# Nanobody mutations at the interface with an archaeal TFIIB domain

The target was an archaeal transcription factor TFIIB cyclin-like domain-containing protein.

Target sequence: MTKEVEIKELKRTIRLVARTLGAHHITGPEEYFEKFHSDLGLPPVVLGNVRGIWDLVKDDLSWQGKKPSGIAGVLLYKSSQDSSSPRTQSDVCKVAGISEVTLRGLLKILNRMLETSSGQ

Starting nanobody, numbered sequentially and not by an antibody scheme: QVQLVESGGGLVQSGDSLRLSCTASGRTFIINSGGWYRQAPGKRRELVADITYKGDPNYADSVKGRFTISRDNTKDTVYLQMNSLKPEDTAVYYCNAFMLRSAKWYWGKGTQVTVSS

Predicted structure:
């Protein structure tokens, strides 16, 4: 097992243990989903898609240190693309309170995670 | 490559029923959510119905009580049961669906529904 794989498994275990013990109450991106969805005026189905993507990717350690509001923003942005009501990066950045550079960085992280999940 | 294929459209009379199907083809995909839109000549595409990943439907006011959306994930298919059809329902009907594997929306090419009086 490579050192990178061992570190990834360790980080996953630490997160699971912390959640199990209830040692940390951490505001997650899901606390922003409904507000940002409403502020963007997106269809109800987009909210469900955001929750579905989050369930696939929420345990990845790459989210450590990222603002929960930014993560919610990128999930909403990704879920709206090619829909009946697509939103621009600028629209999402205004609602989520992040820069477009930050959004694009989060989008790279998200796309990498989705590629890995779909490959499993 | 994911493709959505609509079927079940056609010419019917006022008061008739039709059932539209929208099936994802290609590699195994899971439709997370789906919807039906329609576009009459000279008008904008409008939402008819959609269904969330939890199975919660939503309908346009003009079709409530007459149309029912449903999903069958074992067949990667979204259905629209259209009862008590009216001439005003005449349009090209498009499905769309969000696929979790790609985290993208896909659109079908549309199927014509024509309701004569």
């Amino acid at each position: 097992m490579t050192k990178e794989v061992e570190i990834k498994e360790l980080k996953r275990t630490i997160r699971l243990v912390a959640r199990t013990l209830g040692a940390h109450h951490i505001t997650g991106p899901e606390e922003y989903f409904e507000k940002f969805h409403s502020d963007l005026g997106l269809p109800p189905v987009v909210l469900g898609n955001v929750r579905g993507i989050w369930d696939l990717v929420k345990d990845d350690l790459s989210w450590q240190g990222k603002k929960p509001s930014g993560i919610a923003g990128v999930l909403l942005y990704k879920s709206s693309q090619d829909s009946s009501s697509p939103r621009t990066q600028s629209d999402v950045c205004k609602v989520a309170g992040i820069s477009e550079v930050t959004l694009r960085g989060l989008l790279k992280i998200l796309n990498r995670m989705l590629e890995t999940s779909s490959g499993q | 490559q994911v493709q959505l294929v609509e079927s079940g459209g056609g010419l019917v009379q006022s008061g008739d029923s039709l059932r539209l199907s929208c099936t994802a083809s290609g590699r195994t995909f899971i439709i997370n959510s789906g919807g039906w839109y329609r576009q009459a000549p000279g008008k904008r595409r409008e939402l008819v119905a959609d269904i969330t990943y939890k199975g919660d439907p939503n309908y346009a006011d003009s079709v409530k009580g007459r149309f029912t959306i449903s999903r069958d994930n074992t067949k990667d298919t979204v259905y629209l049961q259209m009862n008590s059809l009216k001439p005003e329902d005449t349009a090209v009907y498009y499905c769309n669906a969000f696929m979790l594997r790609s985290a993208k929306w896909y659109w079908g090419k549309g199927t014509q529904v024509t309701v004569s009086s």

All structures and mutation effects came from computation, and none was measured by experiment.

## CDR1 and CDR2 along the target helix

Trial 1. Computationally, the binder carrying S33R bound far less favorably than the starting nanobody. Ser33 in CDR1 had formed a hydrogen bond with target Asn49, whereas the arginine variant could not be placed reliably on the target. A long, charged side chain may not have fitted where the small serine sat, and the mutation was dropped.

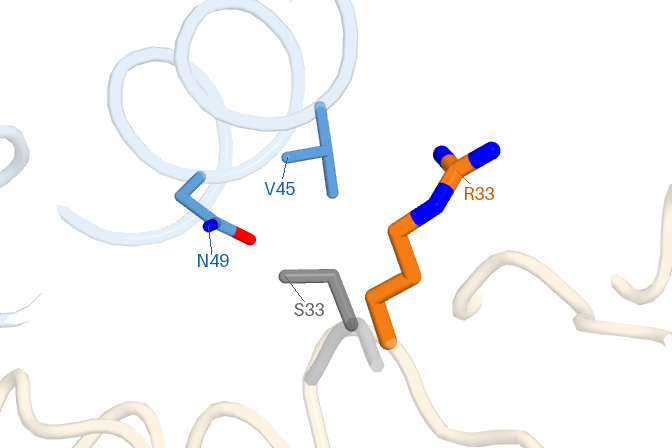
S33R beside target Val45 and Asn49, with the old side chain in gray, the new one in orange and target residues in blue. The close-ups each come from a single predicted structure, whose polar contacts are dashed; some don't hold up in repeat predictions, and the text doesn't count them.

Trial 2. When Y53N was introduced into the starting nanobody, predicted binding improved greatly. Tyr53 in CDR2 had rested against target Gly48, which the smaller asparagine only grazed. Reduced contact did not itself explain the gain, though the bulky ring may have hindered seating against the helix. The Y53N variant became the parent sequence.

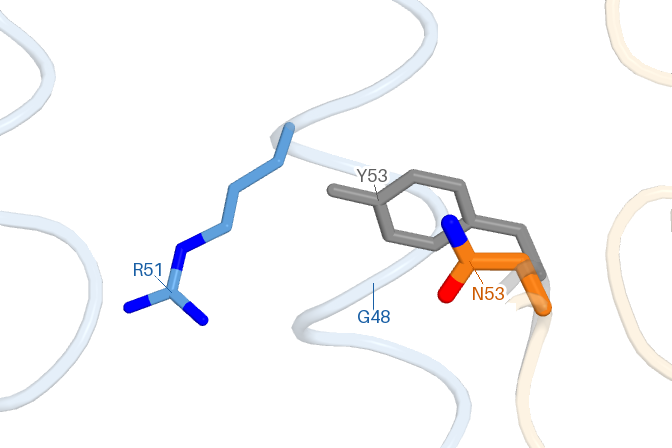
Y53N with target Gly48 and Arg51.

## The CDR3 contact surface

Trial 3. With L100W+W105Q, affinity was predicted to fall sharply. Binder Leu100 had lain against target Gly52, Ile53 and Leu56. Binder Trp105 had covered target Val45, Asp82 and Ser83 and made a hydrogen bond to the backbone of Ser79. The variant gave no trustworthy bound structure and was discarded. Crowding by the new tryptophan, removal of the old one, or both could have been responsible.

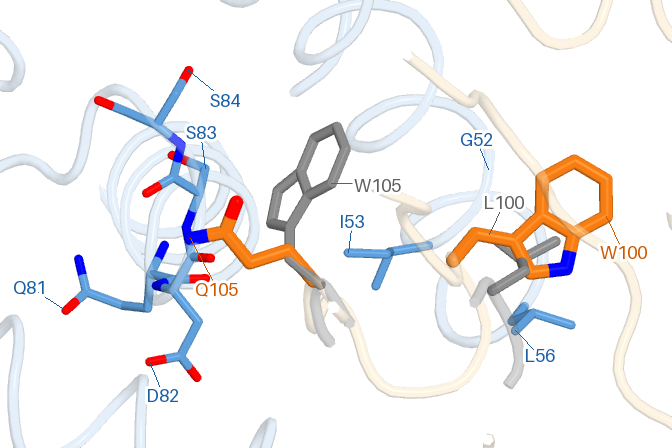
L100W+W105Q laid onto the parent's pose, with target Gly52, Ile53, Leu56 and Gln81 through Ser84.

## Around target Asn49

Trial 4. The binder carrying S33N+I51E was computed to bind much more weakly than the parent sequence. Like the serine, binder Asn33 contacted target Val45 and hydrogen-bonded to Asn49, and it added a bond to the Val45 backbone. CDR2 position 51 only brushed Val45 before and after, while framework Trp107 lost its packing against target Ser83. Extra bulk at 33 or a charge at the normally inward-facing position 51 may have outweighed the new bond. Neither mutation was kept.

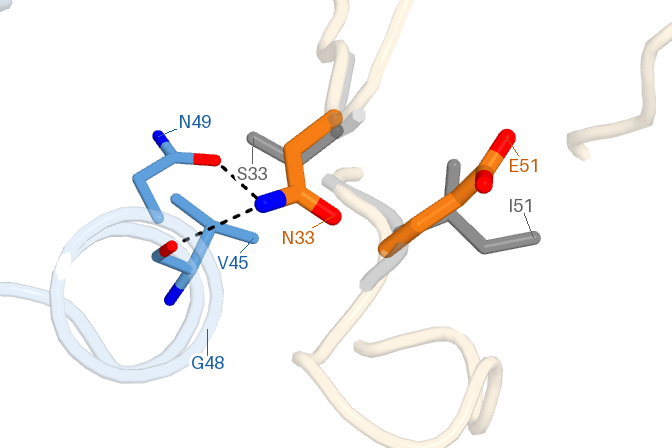
S33N+I51E with target Val45, Gly48 and Asn49.

Trial 5. Introducing N32F into the parent sequence improved modelled binding. In CDR1, Asn32 had hydrogen-bonded to target Asn49, and the phenylalanine instead lay across both Asn49 and Gly52. Glycine leaves an open patch on a helix, and covering it with a flat ring plausibly repaid the lost bond. The gain came although binder Ser33 stopped packing against target Val45, as did binder Trp107 against target Ser83. The parent sequence now carried N32F+Y53N.

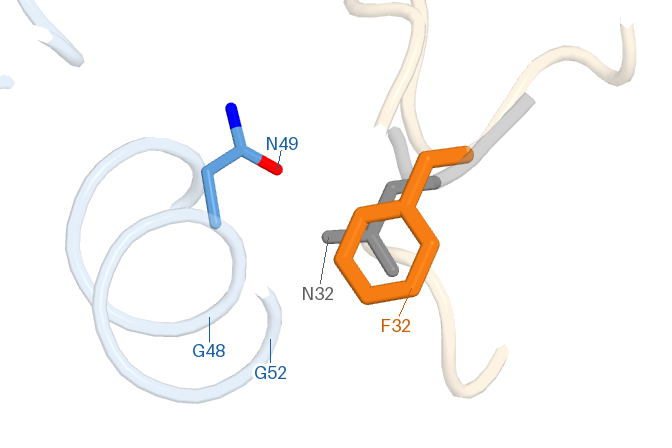
N32F with target Gly48, Asn49 and Gly52.

## Along CDR3 and the edge of CDR1

Trial 6. With S102L, affinity was expected to stay about the same. Ser102 in CDR3 had only skimmed target Lys78 and Leu114, and leucine made no lasting contact. The added hydrophobic surface apparently found no partner, and serine was retained.

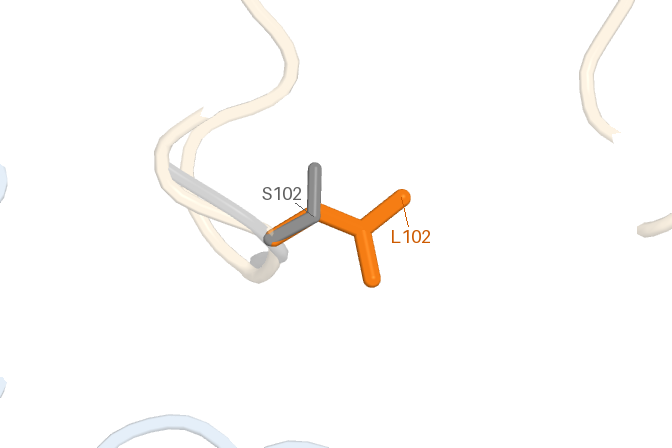
S102L, with no target residue near enough to draw.

Trial 7. In the calculations, the binder carrying T28F+M99A bound comparably to the parent sequence. Neither CDR1 position 28 nor CDR3 position 99 engaged the target consistently, before or after, which probably explained why such changes in size were tolerated. The pair was not carried forward.

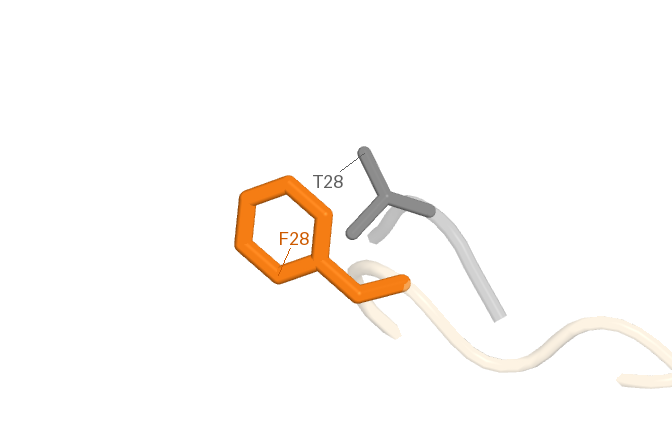
T28F, with no target residue within drawing range.

Trial 8. When F98Y was introduced, predicted binding declined steeply. Phe98 in CDR3 had pressed against target Asn49 and Ile53, and tyrosine did likewise, while binder Ser33 regained packing against target Val45. These contacts did not account for the loss. One possibility was that the added hydroxyl became buried without a hydrogen-bond partner. Phenylalanine stayed.

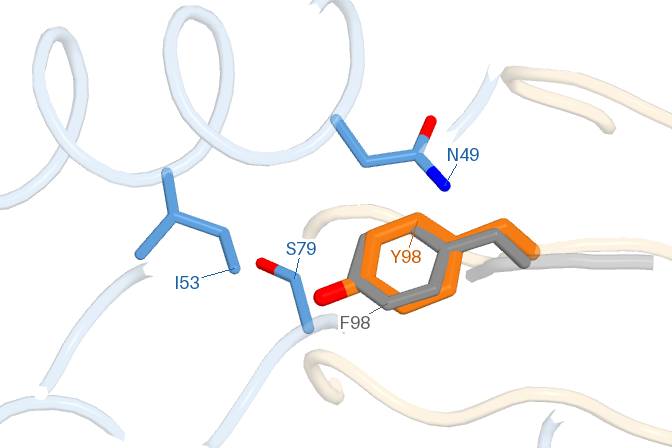
F98Y with target Asn49, Ile53 and Ser79.

## The target helix from Val45 to Leu56

Trial 9. With T52D, predicted affinity was essentially unchanged. Threonine and aspartate at this CDR2 position both sat against target Val45, and binder Trp107 recovered its contact with target Ser83. The site seemed to accept a small charged residue without benefiting from it, so the parent sequence stood.

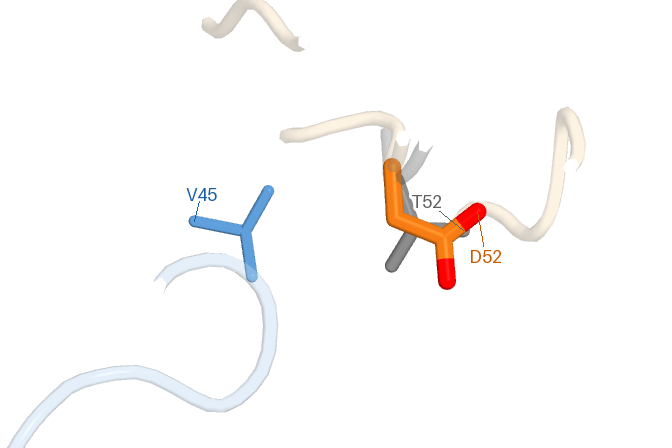
T52D with target Val45.

Trial 10. Computationally, the binder carrying T52H+L100M bound far less well than the parent sequence. Binder His52 preserved the contact with target Val45. In CDR3, Met100 still met target Gly52 and Ile53 but lost the packing that leucine had made against Leu56. Poorer coverage of that hydrophobic patch was a plausible cause, although the larger histidine could also have contributed. Both mutations were dropped.

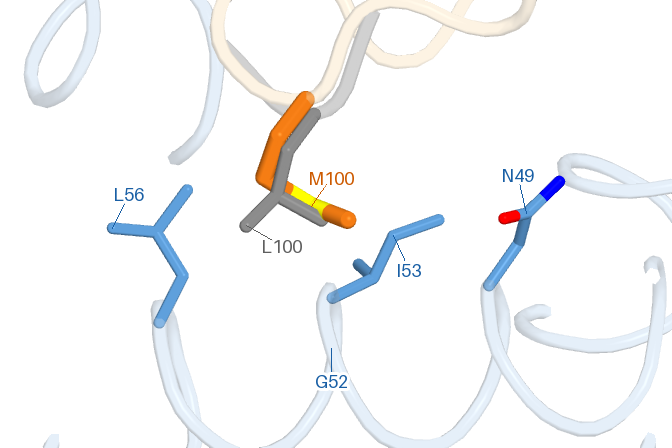
L100M with target Asn49, Gly52, Ile53 and Leu56.

Trial 11. When D56I+S102L was introduced, modelled binding held steady. CDR2 position 56 had no persistent target contact as either aspartate or isoleucine. Binder Leu102 grazed target Lys78, where serine had grazed both Lys78 and Leu114. Hydrophobic residues at the margin again appeared to add little, and they were not adopted.

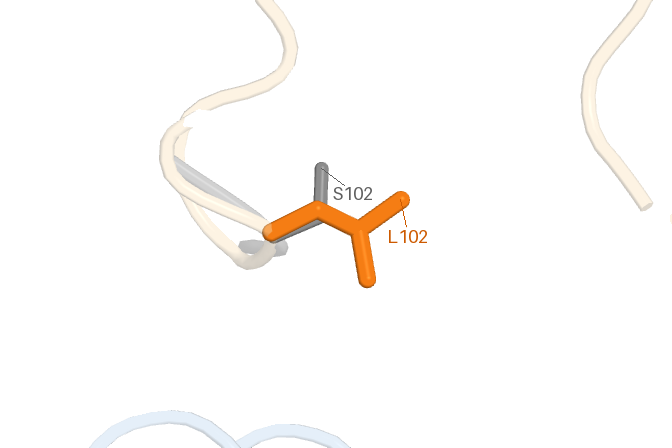
S102L, with no target residue close enough to appear.

Trial 12. With D50T+L100D, affinity was predicted to drop substantially. CDR2 position 50 stayed against target Val45 as threonine, though binder Thr52 lost its packing there. Binder Asp100 gave up leucine's hold on target Gly52 and Ile53 and scarcely reached Leu56. A short, charged side chain probably suited this nonpolar patch poorly, but its effect could not be separated from that of D50T. The pair was discarded.

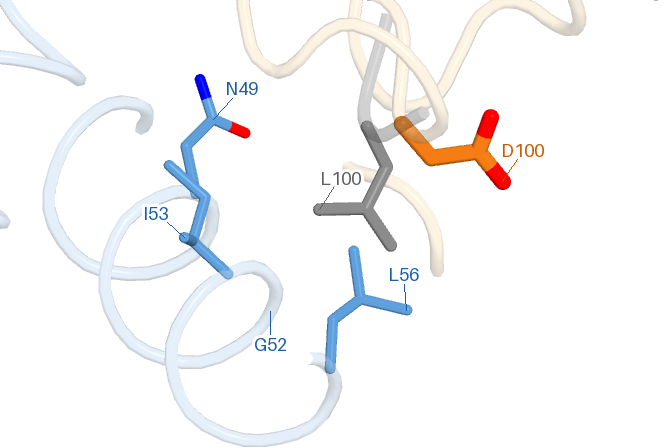
L100D with target Asn49, Gly52, Ile53 and Leu56.

Trial 13. The binder carrying T52S was computed to bind about as well as the parent sequence. Lacking threonine's methyl group, binder Ser52 made only glancing contact with target Val45, while binder Trp107 regained target Ser83. Close packing from this CDR2 position therefore seemed dispensable. The parent sequence was unchanged.

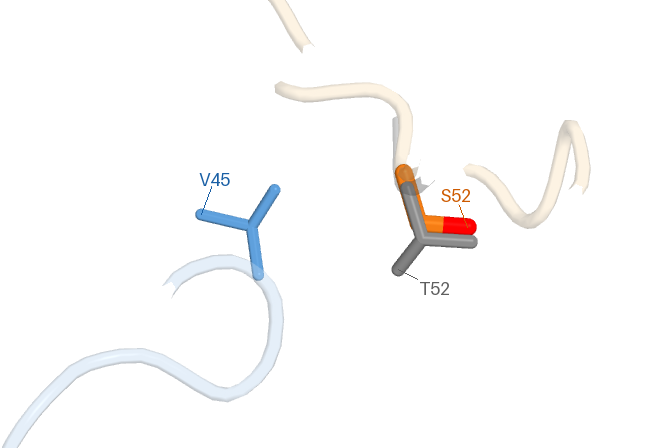
T52S with target Val45.

Trial 14. When L100Q was introduced, predicted binding declined. The glutamine in CDR3 still lay against target Gly52 and Leu56 and added a hydrogen bond to the Gly52 backbone, but it no longer packed against Ile53. This single mutation suggested that leucine's nonpolar fit was worth more than the new polar bond, and leucine was kept.

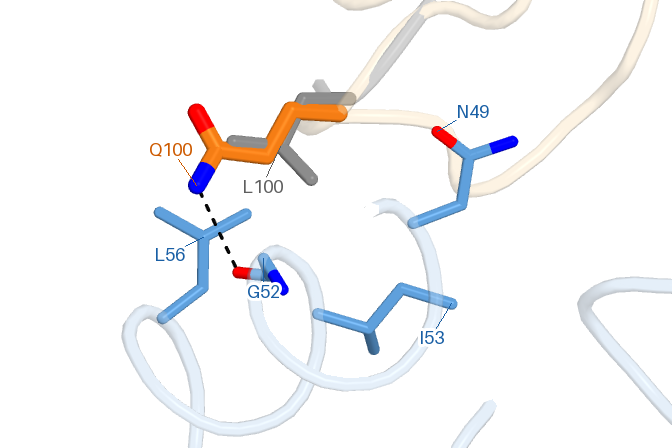
L100Q with target Asn49, Gly52, Ile53 and Leu56.

Trial 15. With S33G, affinity was expected to decrease greatly. Glycine in CDR1 lost serine's hydrogen bond to target Asn49 and only brushed that residue and Val45. Binder Thr52 also lost its packing against Val45. The missing hydroxyl, perhaps together with a more flexible backbone, offered a likely explanation, and serine remained.

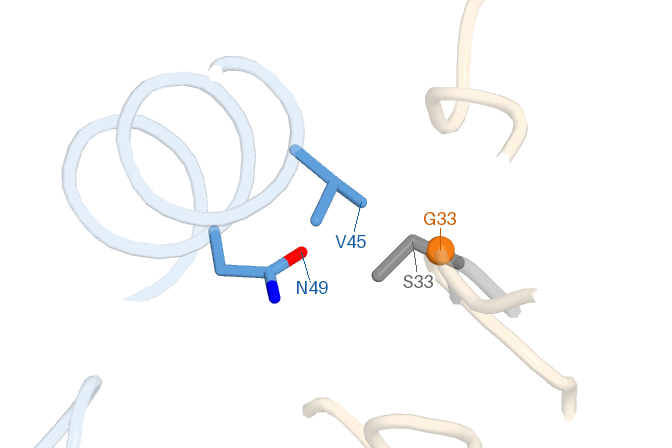
S33G with target Val45 and Asn49.

Trial 16. Computationally, the binder carrying T52N+M99A bound more favorably than the parent sequence. Binder Asn52 touched target Val45 only lightly where threonine had packed against it, CDR3 position 99 still made no stable contact, and binder Ala103 lost its packing against target Leu114. These contacts did not explain the gain. M99A had appeared in a neutral pair in trial 7, but neither mutation was tested alone, so neither could be credited. Both were carried forward.

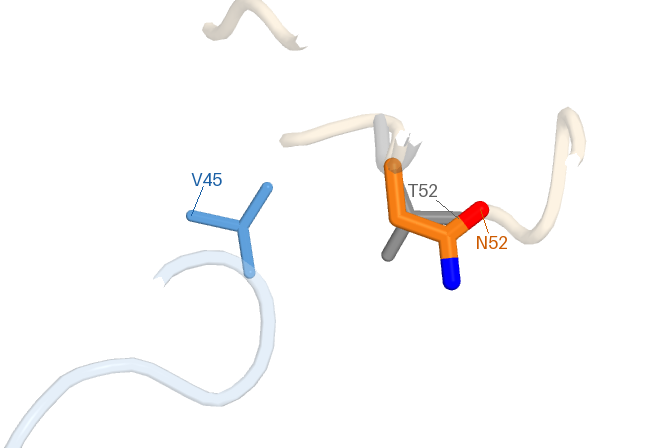
T52N with target Val45.

## The whole interface

The best design carried N32F+T52N+Y53N+M99A. It was predicted to bind far better than the starting nanobody, and its interface was modelled with confidence.

Final sequence: QVQLVESGGGLVQSGDSLRLSCTASGRTFIIFSGGWYRQAPGKRRELVADINNKGDPNYADSVKGRFTISRDNTKDTVYLQMNSLKPEDTAVYYCNAFALRSAKWYWGKGTQVTVSS

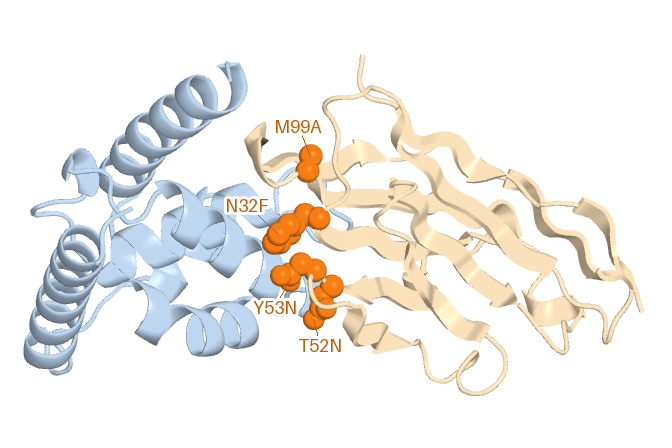
The final complex, with the target in pale blue, the binder in pale orange and the side chains that differ from the start as orange spheres.

The predictions favored a binder that covered the target helix with well-fitted nonpolar side chains: Phe32 over target Asn49 and Gly52, Phe98 over Asn49 and Ile53, and Leu100 over Gly52, Ile53 and Leu56. Alongside these they favored a small hydrogen-bonding residue, binder Ser33, facing target Asn49.

Aromatic residues able to form hydrogen bonds held the target loop. Binder Trp105 spanned target Val45, Asp82 and Ser83 and bonded to the Ser79 backbone, while framework Trp107 and Tyr37 bonded to the backbone of target Asp82 and to Ser84, respectively. Binder Asp50 met target Val45, and binder Ala103 met target Ile53 and Lys78. These positions were never mutated alone, so the case for keeping them rested mainly on their modelled contacts.

In CDR2, the predictions preferred asparagine to tyrosine at 53 and tolerated several small polar residues at 52. They gave no reward for hydrophobic additions at peripheral binder positions 28, 56 and 102. They argued against enlarging or removing the Ser33 side chain, adding a hydroxyl to Phe98, or replacing Leu100, even in exchange for an extra hydrogen bond.